# Nanobody mutations against a Sporosarcina DUF2524 family protein

Target, a DUF2524 family protein from unclassified Sporosarcina: MIDRIPDELEITKQQLALCKQQDCLLEKIEMKLHAMKKIAQYAAEHELTLEERTRQNKELEEHQSIIRGLEQEYGELLKQRRNDFPLQ

Starting nanobody, numbered sequentially along the chain: QVQLQESGGGLVQAGGSLRLSCAASGSSGIFLRMGWYRQAPGKQRELVAHSFLFGTIDYADSVKGRFTISRDNAKNTVYLQMNSLKPEDTAVYYCNAVQYSGGEGRGDYWGQGTQVTVSS

Backbone model:
Amino acid sequence: MIDRIPDELEITKQQLALCKQQDCLLEKIEMKLHAMKKIAQYAAEHELTLEERTRQNKELEEHQSIIRGLEQEYGELLKQRRNDFPLQ
Amino acid sequence: QVQLQESGGGLVQAGGSLRLSCAASGSSGIFLRMGWYRQAPGKQRELVAHSFLFGTIDYADSVKGRFTISRDNAKNTVYLQMNSLKPEDTAVYYCNAVQYSGGEGRGDYWGQGTQVTVSS
């Protein structure tokens, strides 16, 4: 009988949890962007050897790959959110 | 101060096309996500499409195959090409952007909206 609590409360809790998950993904993306920005700033301020440039390009590619994965996770969470959910 | 300005709305016949634009100004930051929402009278706002910085794109099921989102990062502008428009697409369309702000959280910005009216 406990499972017969109004659906509105349970839906609200589920939607808030999805919002928290989306915020967490955005924070992870932001951390990777910050790391990539520091790499680009260093390259703009210094003359790099070929070896250093190659290493930085690989590191940038790794960050981009992680970000694309996080973006895809965000898209999957969006499929679970109700578009008409009144979140205030 | 980021400001989003939508343009390109208007009145169009069913089956027609429109292209919405949203230009972001007033920031040197990076936009993590730019997208479009819409709200019809008496209904809740809904996601139409969004585009992430590194290429992830999602569309609402109701617009897949008809609408295309794209970005011009040099202009900080996101576009929505809307083809095969239906009366059900009538709504105010809002631009939304999420920006990396460098350590004090992120900015989540909305435009003022542009009206799209599709007549039968």
């Amino acid at each position: 009988m406990i499972d017969r609590i109004p659906d509105e409360l349970e839906i609200t809790k589920q939607q808030l949890a999805l919002c928290k998950q989306q915020d967490c993904l955005l924070e992870k993306i932001e951390m990777k962007l910050h790391a990539m920005k520091k790499i680009a700033q260093y390259a703009a301020e210094h003359e790099l050897t070929l070896e250093e440039r190659t290493r930085q390009n690989k590191e940038l590619e790794e960050h981009q790959s992680i970000i694309r994965g996080l973006e895809q996770e965000y898209g999957e969470l969006l499929k679970q959110r109700r578009n008409d959910f009144p979140l205030q | 101060q980021v400001q989003l300005q939508e343009s390109g709305g208007g009145l169009v016949q069913a089956g027609g096309s429109l292209r919405l634009s949203c230009a972001a100004s007033g920031s040197s930051g990076i936009f993590l996500r730019m997208g479009w929402y819409r709200q019809a009278p008496g209904k809740q706002r809904e996601l139409v499409a969004h585009s992430f910085l590194f290429g992830t794109i999602d569309y609402a099921d109701s617009v897949k195959g008809r609408f295309t989102i794209s970005r011009d990062n040099a202009k900080n502008t996101v576009y929505l090409q809307m083809n095969s428009l239906k009366p059900e697409d009538t709504a105010v369309y809002y631009c939304n952007a999420v920006q990396y702000s460098g350590g004090e959280g992120r900015g989540d910005y909305w435009g003022q909206g542009t009206q799209v009216t599709v007549s039968s």

All structures and binding effects here are computed predictions, not experimental measurements.

## F to S at position 54

The binder's F54, in CDR2, rests against target L33, M36, Q64, I67 and E71. Changing it to serine brings a large predicted impairment of binding. The mutant cannot be placed reliably on the target, probably because a small polar side chain cannot cover this partly hydrophobic patch.

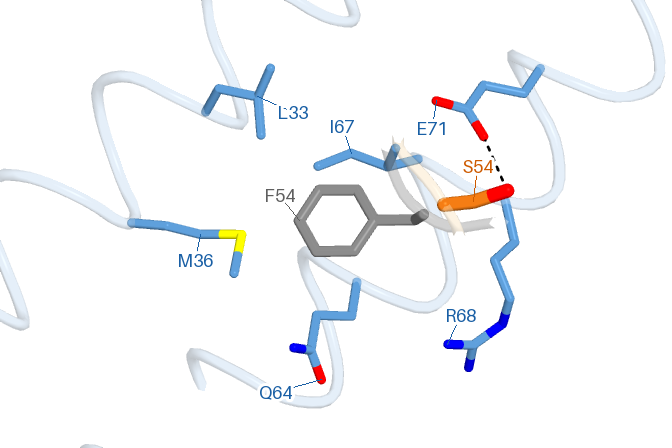
F to S at position 54, with the old side chain gray, the new one orange, and target residues including L33, M36 and I67 blue. These views use one predicted model apiece and draw its polar contacts as dashes; the text counts only contacts that most of the models share.

## I to E at position 30 and T to S at position 56

Binder I30 has no stable contact, while T56 hydrogen-bonds to target E71 and leans on E71 and Q72. Predicted affinity for the double mutant goes down. No dependable binding pose emerges, and neither mutation can be blamed alone.

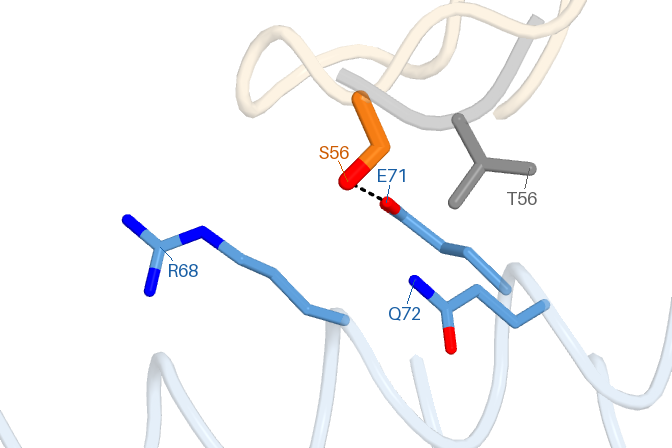
T to S at position 56, near target R68, E71 and Q72.

## R to H at position 33

In CDR1, R33 lies against target Y74. Histidine is predicted to improve binding, and this mutant becomes the current lead. H33 touches both Y74 and L78 of the target, suggesting that a compact ring suits this nonpolar surface better than a long, charged chain. Contacts also shift elsewhere: binder R106 trades its salt bridge with target E30 for a hydrogen bond to Q22.

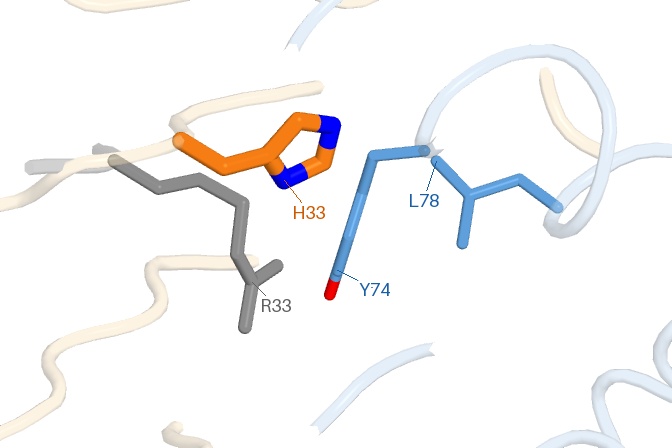
R to H at position 33, beside target Y74 and L78.

## F to L at position 52

F52 in CDR2 covers target E71, Y74 and G75. With leucine in place, the binder is expected to underperform the current lead. L52 keeps target E71 and Y74 but loses G75, and binder F54 slips off target M36. The branched side chain may fit this helix face poorly.

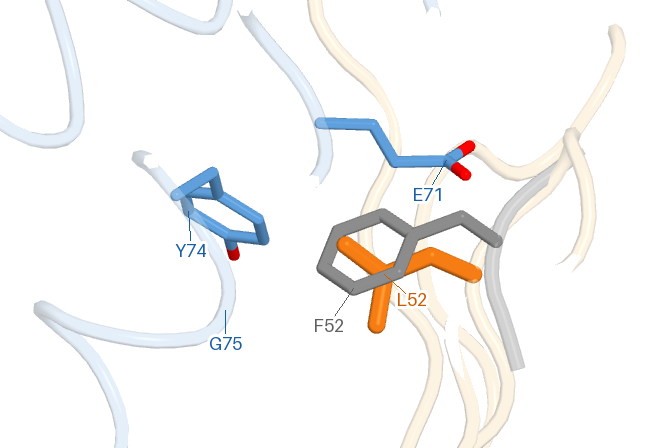
F to L at position 52, beside target E71, Y74 and G75.

## F to L at position 54

Binder F54 contacts target L33, M36, Q64 and I67, and its backbone hydrogen-bonds to E71. The predicted binding call for leucine is no change, so the current lead stays. L54 retains target Q64, I67 and the backbone bond but no longer reaches L33 or M36. Set beside the serine result, this suggests that hydrophobic bulk matters more than aromaticity.

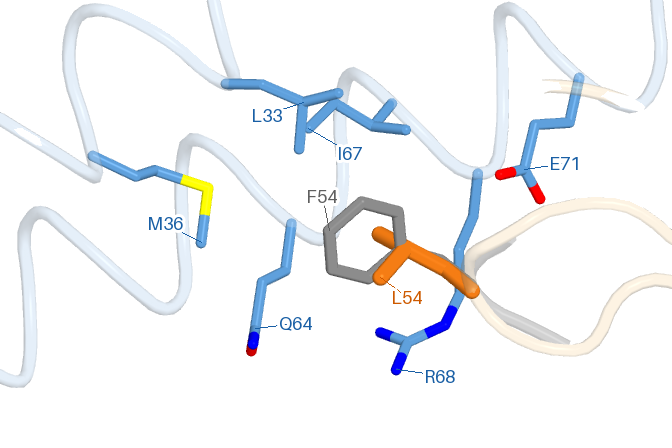
F to L at position 54, near target L33, M36, Q64 and I67.

## F to M at position 52

Methionine replaces binder F52, which sits on target E71, Y74 and G75. The binder ends up with better predicted binding, and the mutation is carried forward. M52 touches target E71 and Y74, and binder W110 gains target L87. Leucine has the same direct partners, so these do not explain the difference; methionine's flexible, unbranched chain may simply fit better.

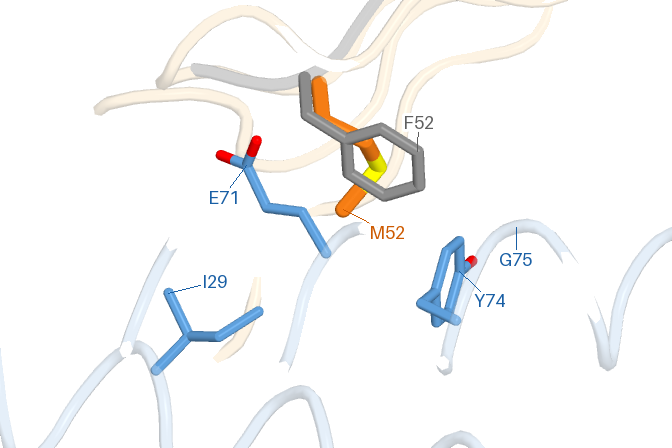
F to M at position 52, near target I29, E71, Y74 and G75.

## G to T at position 55

The backbone of G55, in CDR2, hydrogen-bonds to target E71. Changing it to threonine has no net effect on modelled binding, and glycine stays. T55 only grazes target E71, and binder R45 loses its backbone bond to target N83, so neither bond seems essential.

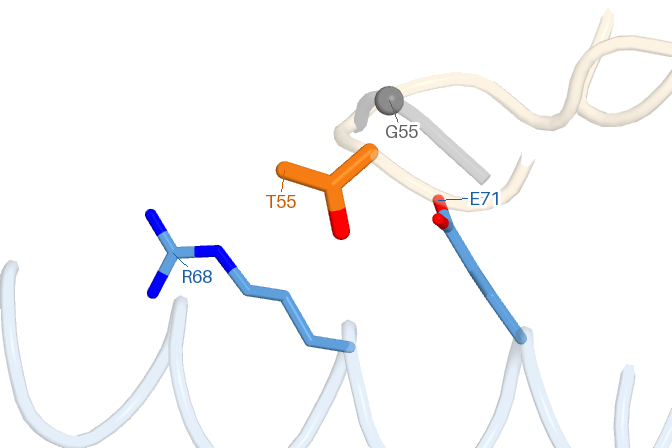
G to T at position 55, near target R68 and E71.

## R to Y at position 106

In CDR3, R106 forms a salt bridge with target D23, hydrogen-bonds to Q22 and lies along L26, though it is near the target's similarly charged R81. With tyrosine, predicted affinity drops sharply. Y106 still touches target D23 and L26 and bonds to the backbone of E27, but this apparently cannot replace the charge pair and the Q22 bond.

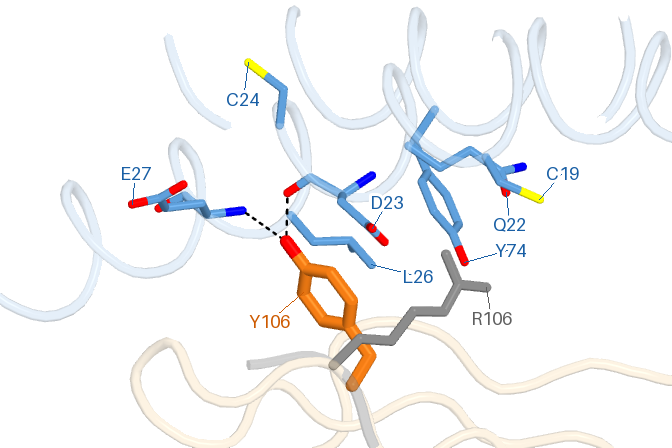
R to Y at position 106, near target Q22, D23, L26 and E27.

## I to E at position 30 and I to T at position 57

Neither binder isoleucine, in CDR1 or CDR2, contacts the target consistently. Mutating both is predicted to improve binding, and the pair joins the current lead. Binder E30 forms a salt bridge with target K37, while T57 finds no stable partner. The bridge is a plausible cause, although neither mutation is tested alone. The earlier double mutant also carries this glutamate, so its loss may stem from serine at position 56.

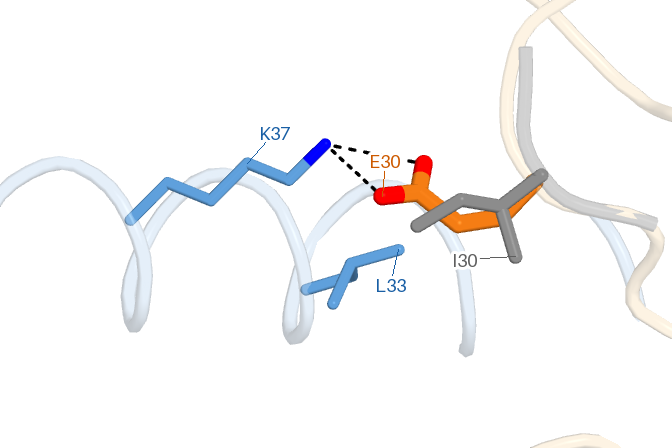
I to E at position 30, near target L33 and K37.

## L to I at position 32 and Y to G at position 100

L32 in CDR1 meets target L26 and I29, and Y100 in CDR3 meets target L26 and E27. With both mutations in place, predicted binding falls below that of the current lead. I32 keeps the same partners, whereas G100 merely brushes target E30. Losing the ring is the likelier cause, though the two effects are not separated.

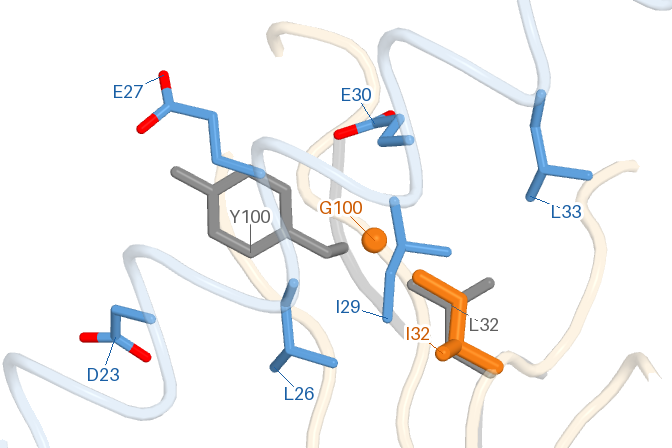
L to I at position 32 and Y to G at position 100, near target L26, E27, I29 and E30.

## G to S at position 107

G107 in CDR3 has no lasting contact with the target. The computed binding call for serine is a gain, making this mutant the current lead. S107 has no lasting contact either, so contacts do not explain the result. Serine might restrict the loop's flexibility beside binder R106.

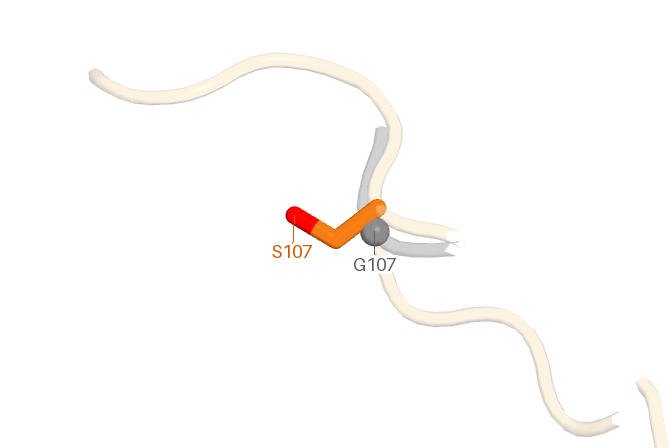
G to S at position 107, with no target residue close enough to be drawn.

## R to I at position 106

Binder R106 now hydrogen-bonds to target Q22 and Y74, pairs with D23 and touches L26. With isoleucine, the binder ends up with weaker predicted binding. I106 stays against target D23 and L26 but makes none of the polar interactions, suggesting that packing alone is insufficient.

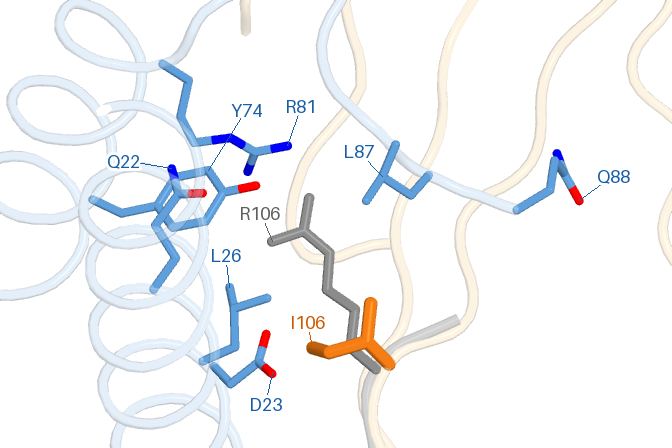
R to I at position 106, near target Q22, D23, L26 and Y74.

## R to N at position 106

The same binder arginine, linked to target Q22, D23 and Y74, is changed to asparagine. What follows is a predicted impairment of binding. N106 hydrogen-bonds to target D23 and touches L26, but it probably lacks the charge and reach to stand in for arginine.

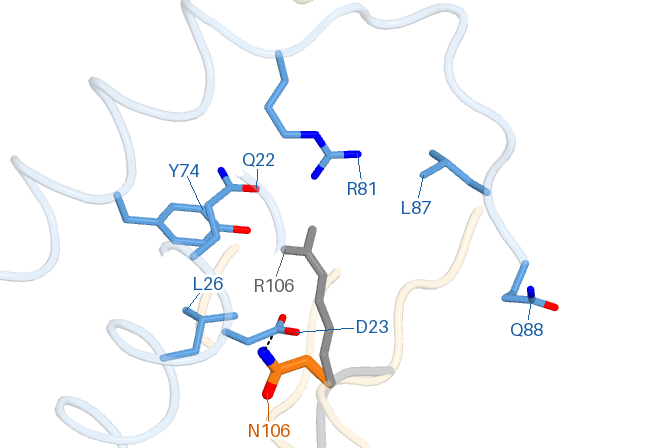
R to N at position 106, near target Q22, D23, L26 and Y74.

## E to D at position 30 and F to A at position 54

Binder E30 touches target L33 and pairs with K37, while binder F54 covers target L33, M36, Q64 and I67. Computed affinity for this mutant goes down. D30 loses steady contact, and A54 keeps only a backbone bond to target E71. Both side chains appear too short, and either could account for the decline.

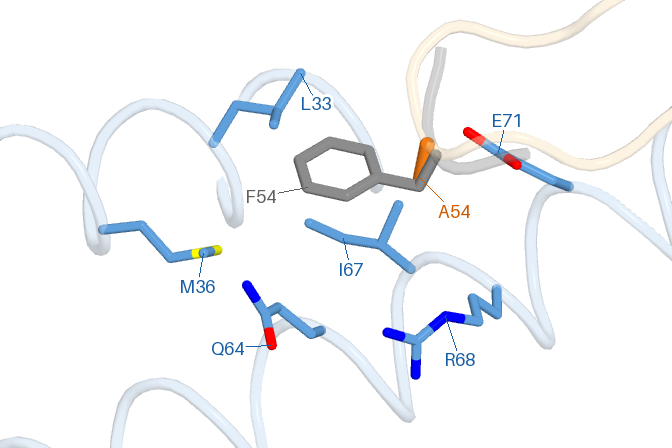
F to A at position 54, near target L33, M36, Q64 and I67.

## L to F at position 32 and L to E at position 53

Binder L32 sits against target L26 and I29, and L53 in CDR2 against target L33. Together, the mutations are predicted to weaken binding greatly. F32 adds a contact with target E30, while E53 keeps its backbone bond to target E71 but leaves L33. The salt bridge to target K37 also disappears. Crowding by the ring, a carboxylate near target E71, or both may be responsible.

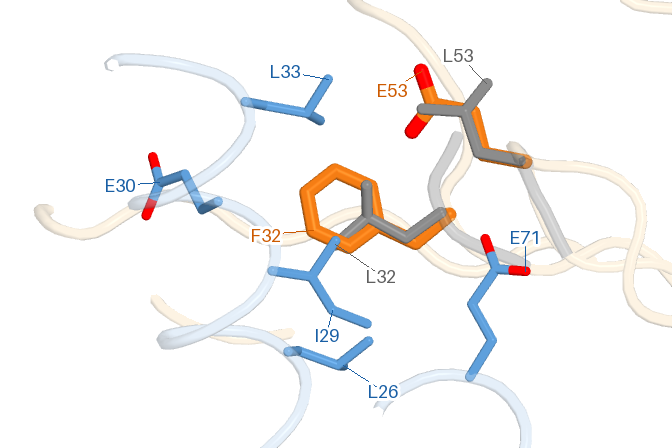
L to F at position 32 and L to E at position 53, near target L26, I29, L33 and E71.

## L to H at position 53

Binder L53 touches target L33 and bonds through its backbone to E71. With histidine in place, the binder is predicted to trail the current lead. H53 preserves both contacts, but binder T56 loses its backbone bond to target E71. A polar ring may suit this spot less well and nudge the loop.

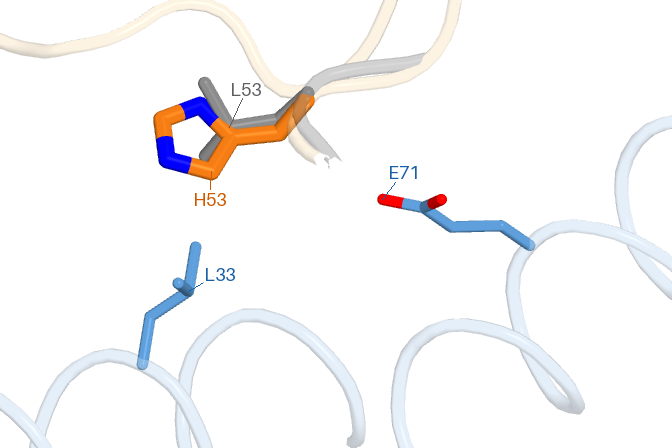
L to H at position 53, beside target L33 and E71.

## Y to N at position 100

Binder Y100 spans target L26, E27 and E30. The predicted binding call for asparagine is a loss. N100 only skims those residues, which suggests that a large side chain is needed to reach the helix.

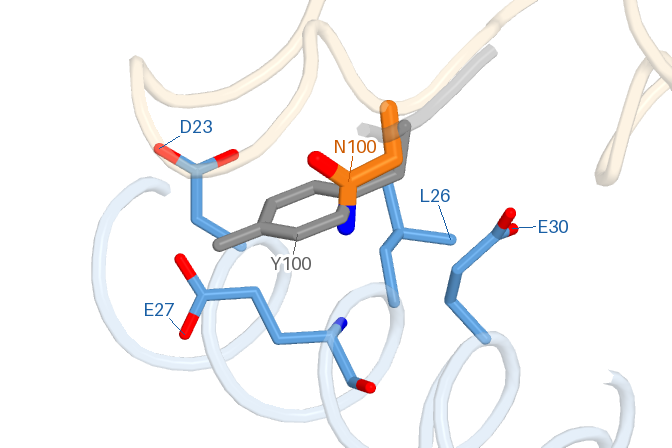
Y to N at position 100, near target L26, E27 and E30.

## The final design

The best design carries I to E at position 30, R to H at 33, F to M at 52, I to T at 57 and G to S at 107. It is predicted to bind far better than the starting nanobody, with a confidently modelled interface.

Final sequence: QVQLQESGGGLVQAGGSLRLSCAASGSSGEFLHMGWYRQAPGKQRELVAHSMLFGTTDYADSVKGRFTISRDNAKNTVYLQMNSLKPEDTAVYYCNAVQYSGGEGRSDYWGQGTQVTVSS

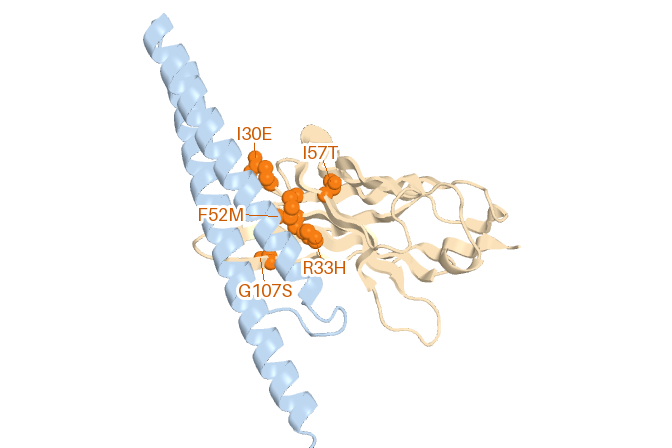
The whole final complex, with the target pale blue, the binder pale orange and the side chains that differ from the start as orange spheres.

## What this target wants from a binder

The predictions favor a hydrophobic CDR2 against the target's helices: methionine at binder position 52, leucine at 53, and phenylalanine or leucine at 54. The loop's backbone and T56 hydrogen-bond to target E71. In CDR1, they favor histidine at 33 against target Y74 and keeping leucine at 32 against target L26 and I29. Glutamate at 30, reaching target K37, is favored in combination with threonine at 57.

In CDR3, they favor tyrosine at 100 for coverage, arginine at 106 to engage target D23 and Q22, and serine over glycine at 107.

The predictions argue against small side chains at binder positions 54 and 100, leucine at 52, polar or acidic residues at 53, and uncharged replacements at 106.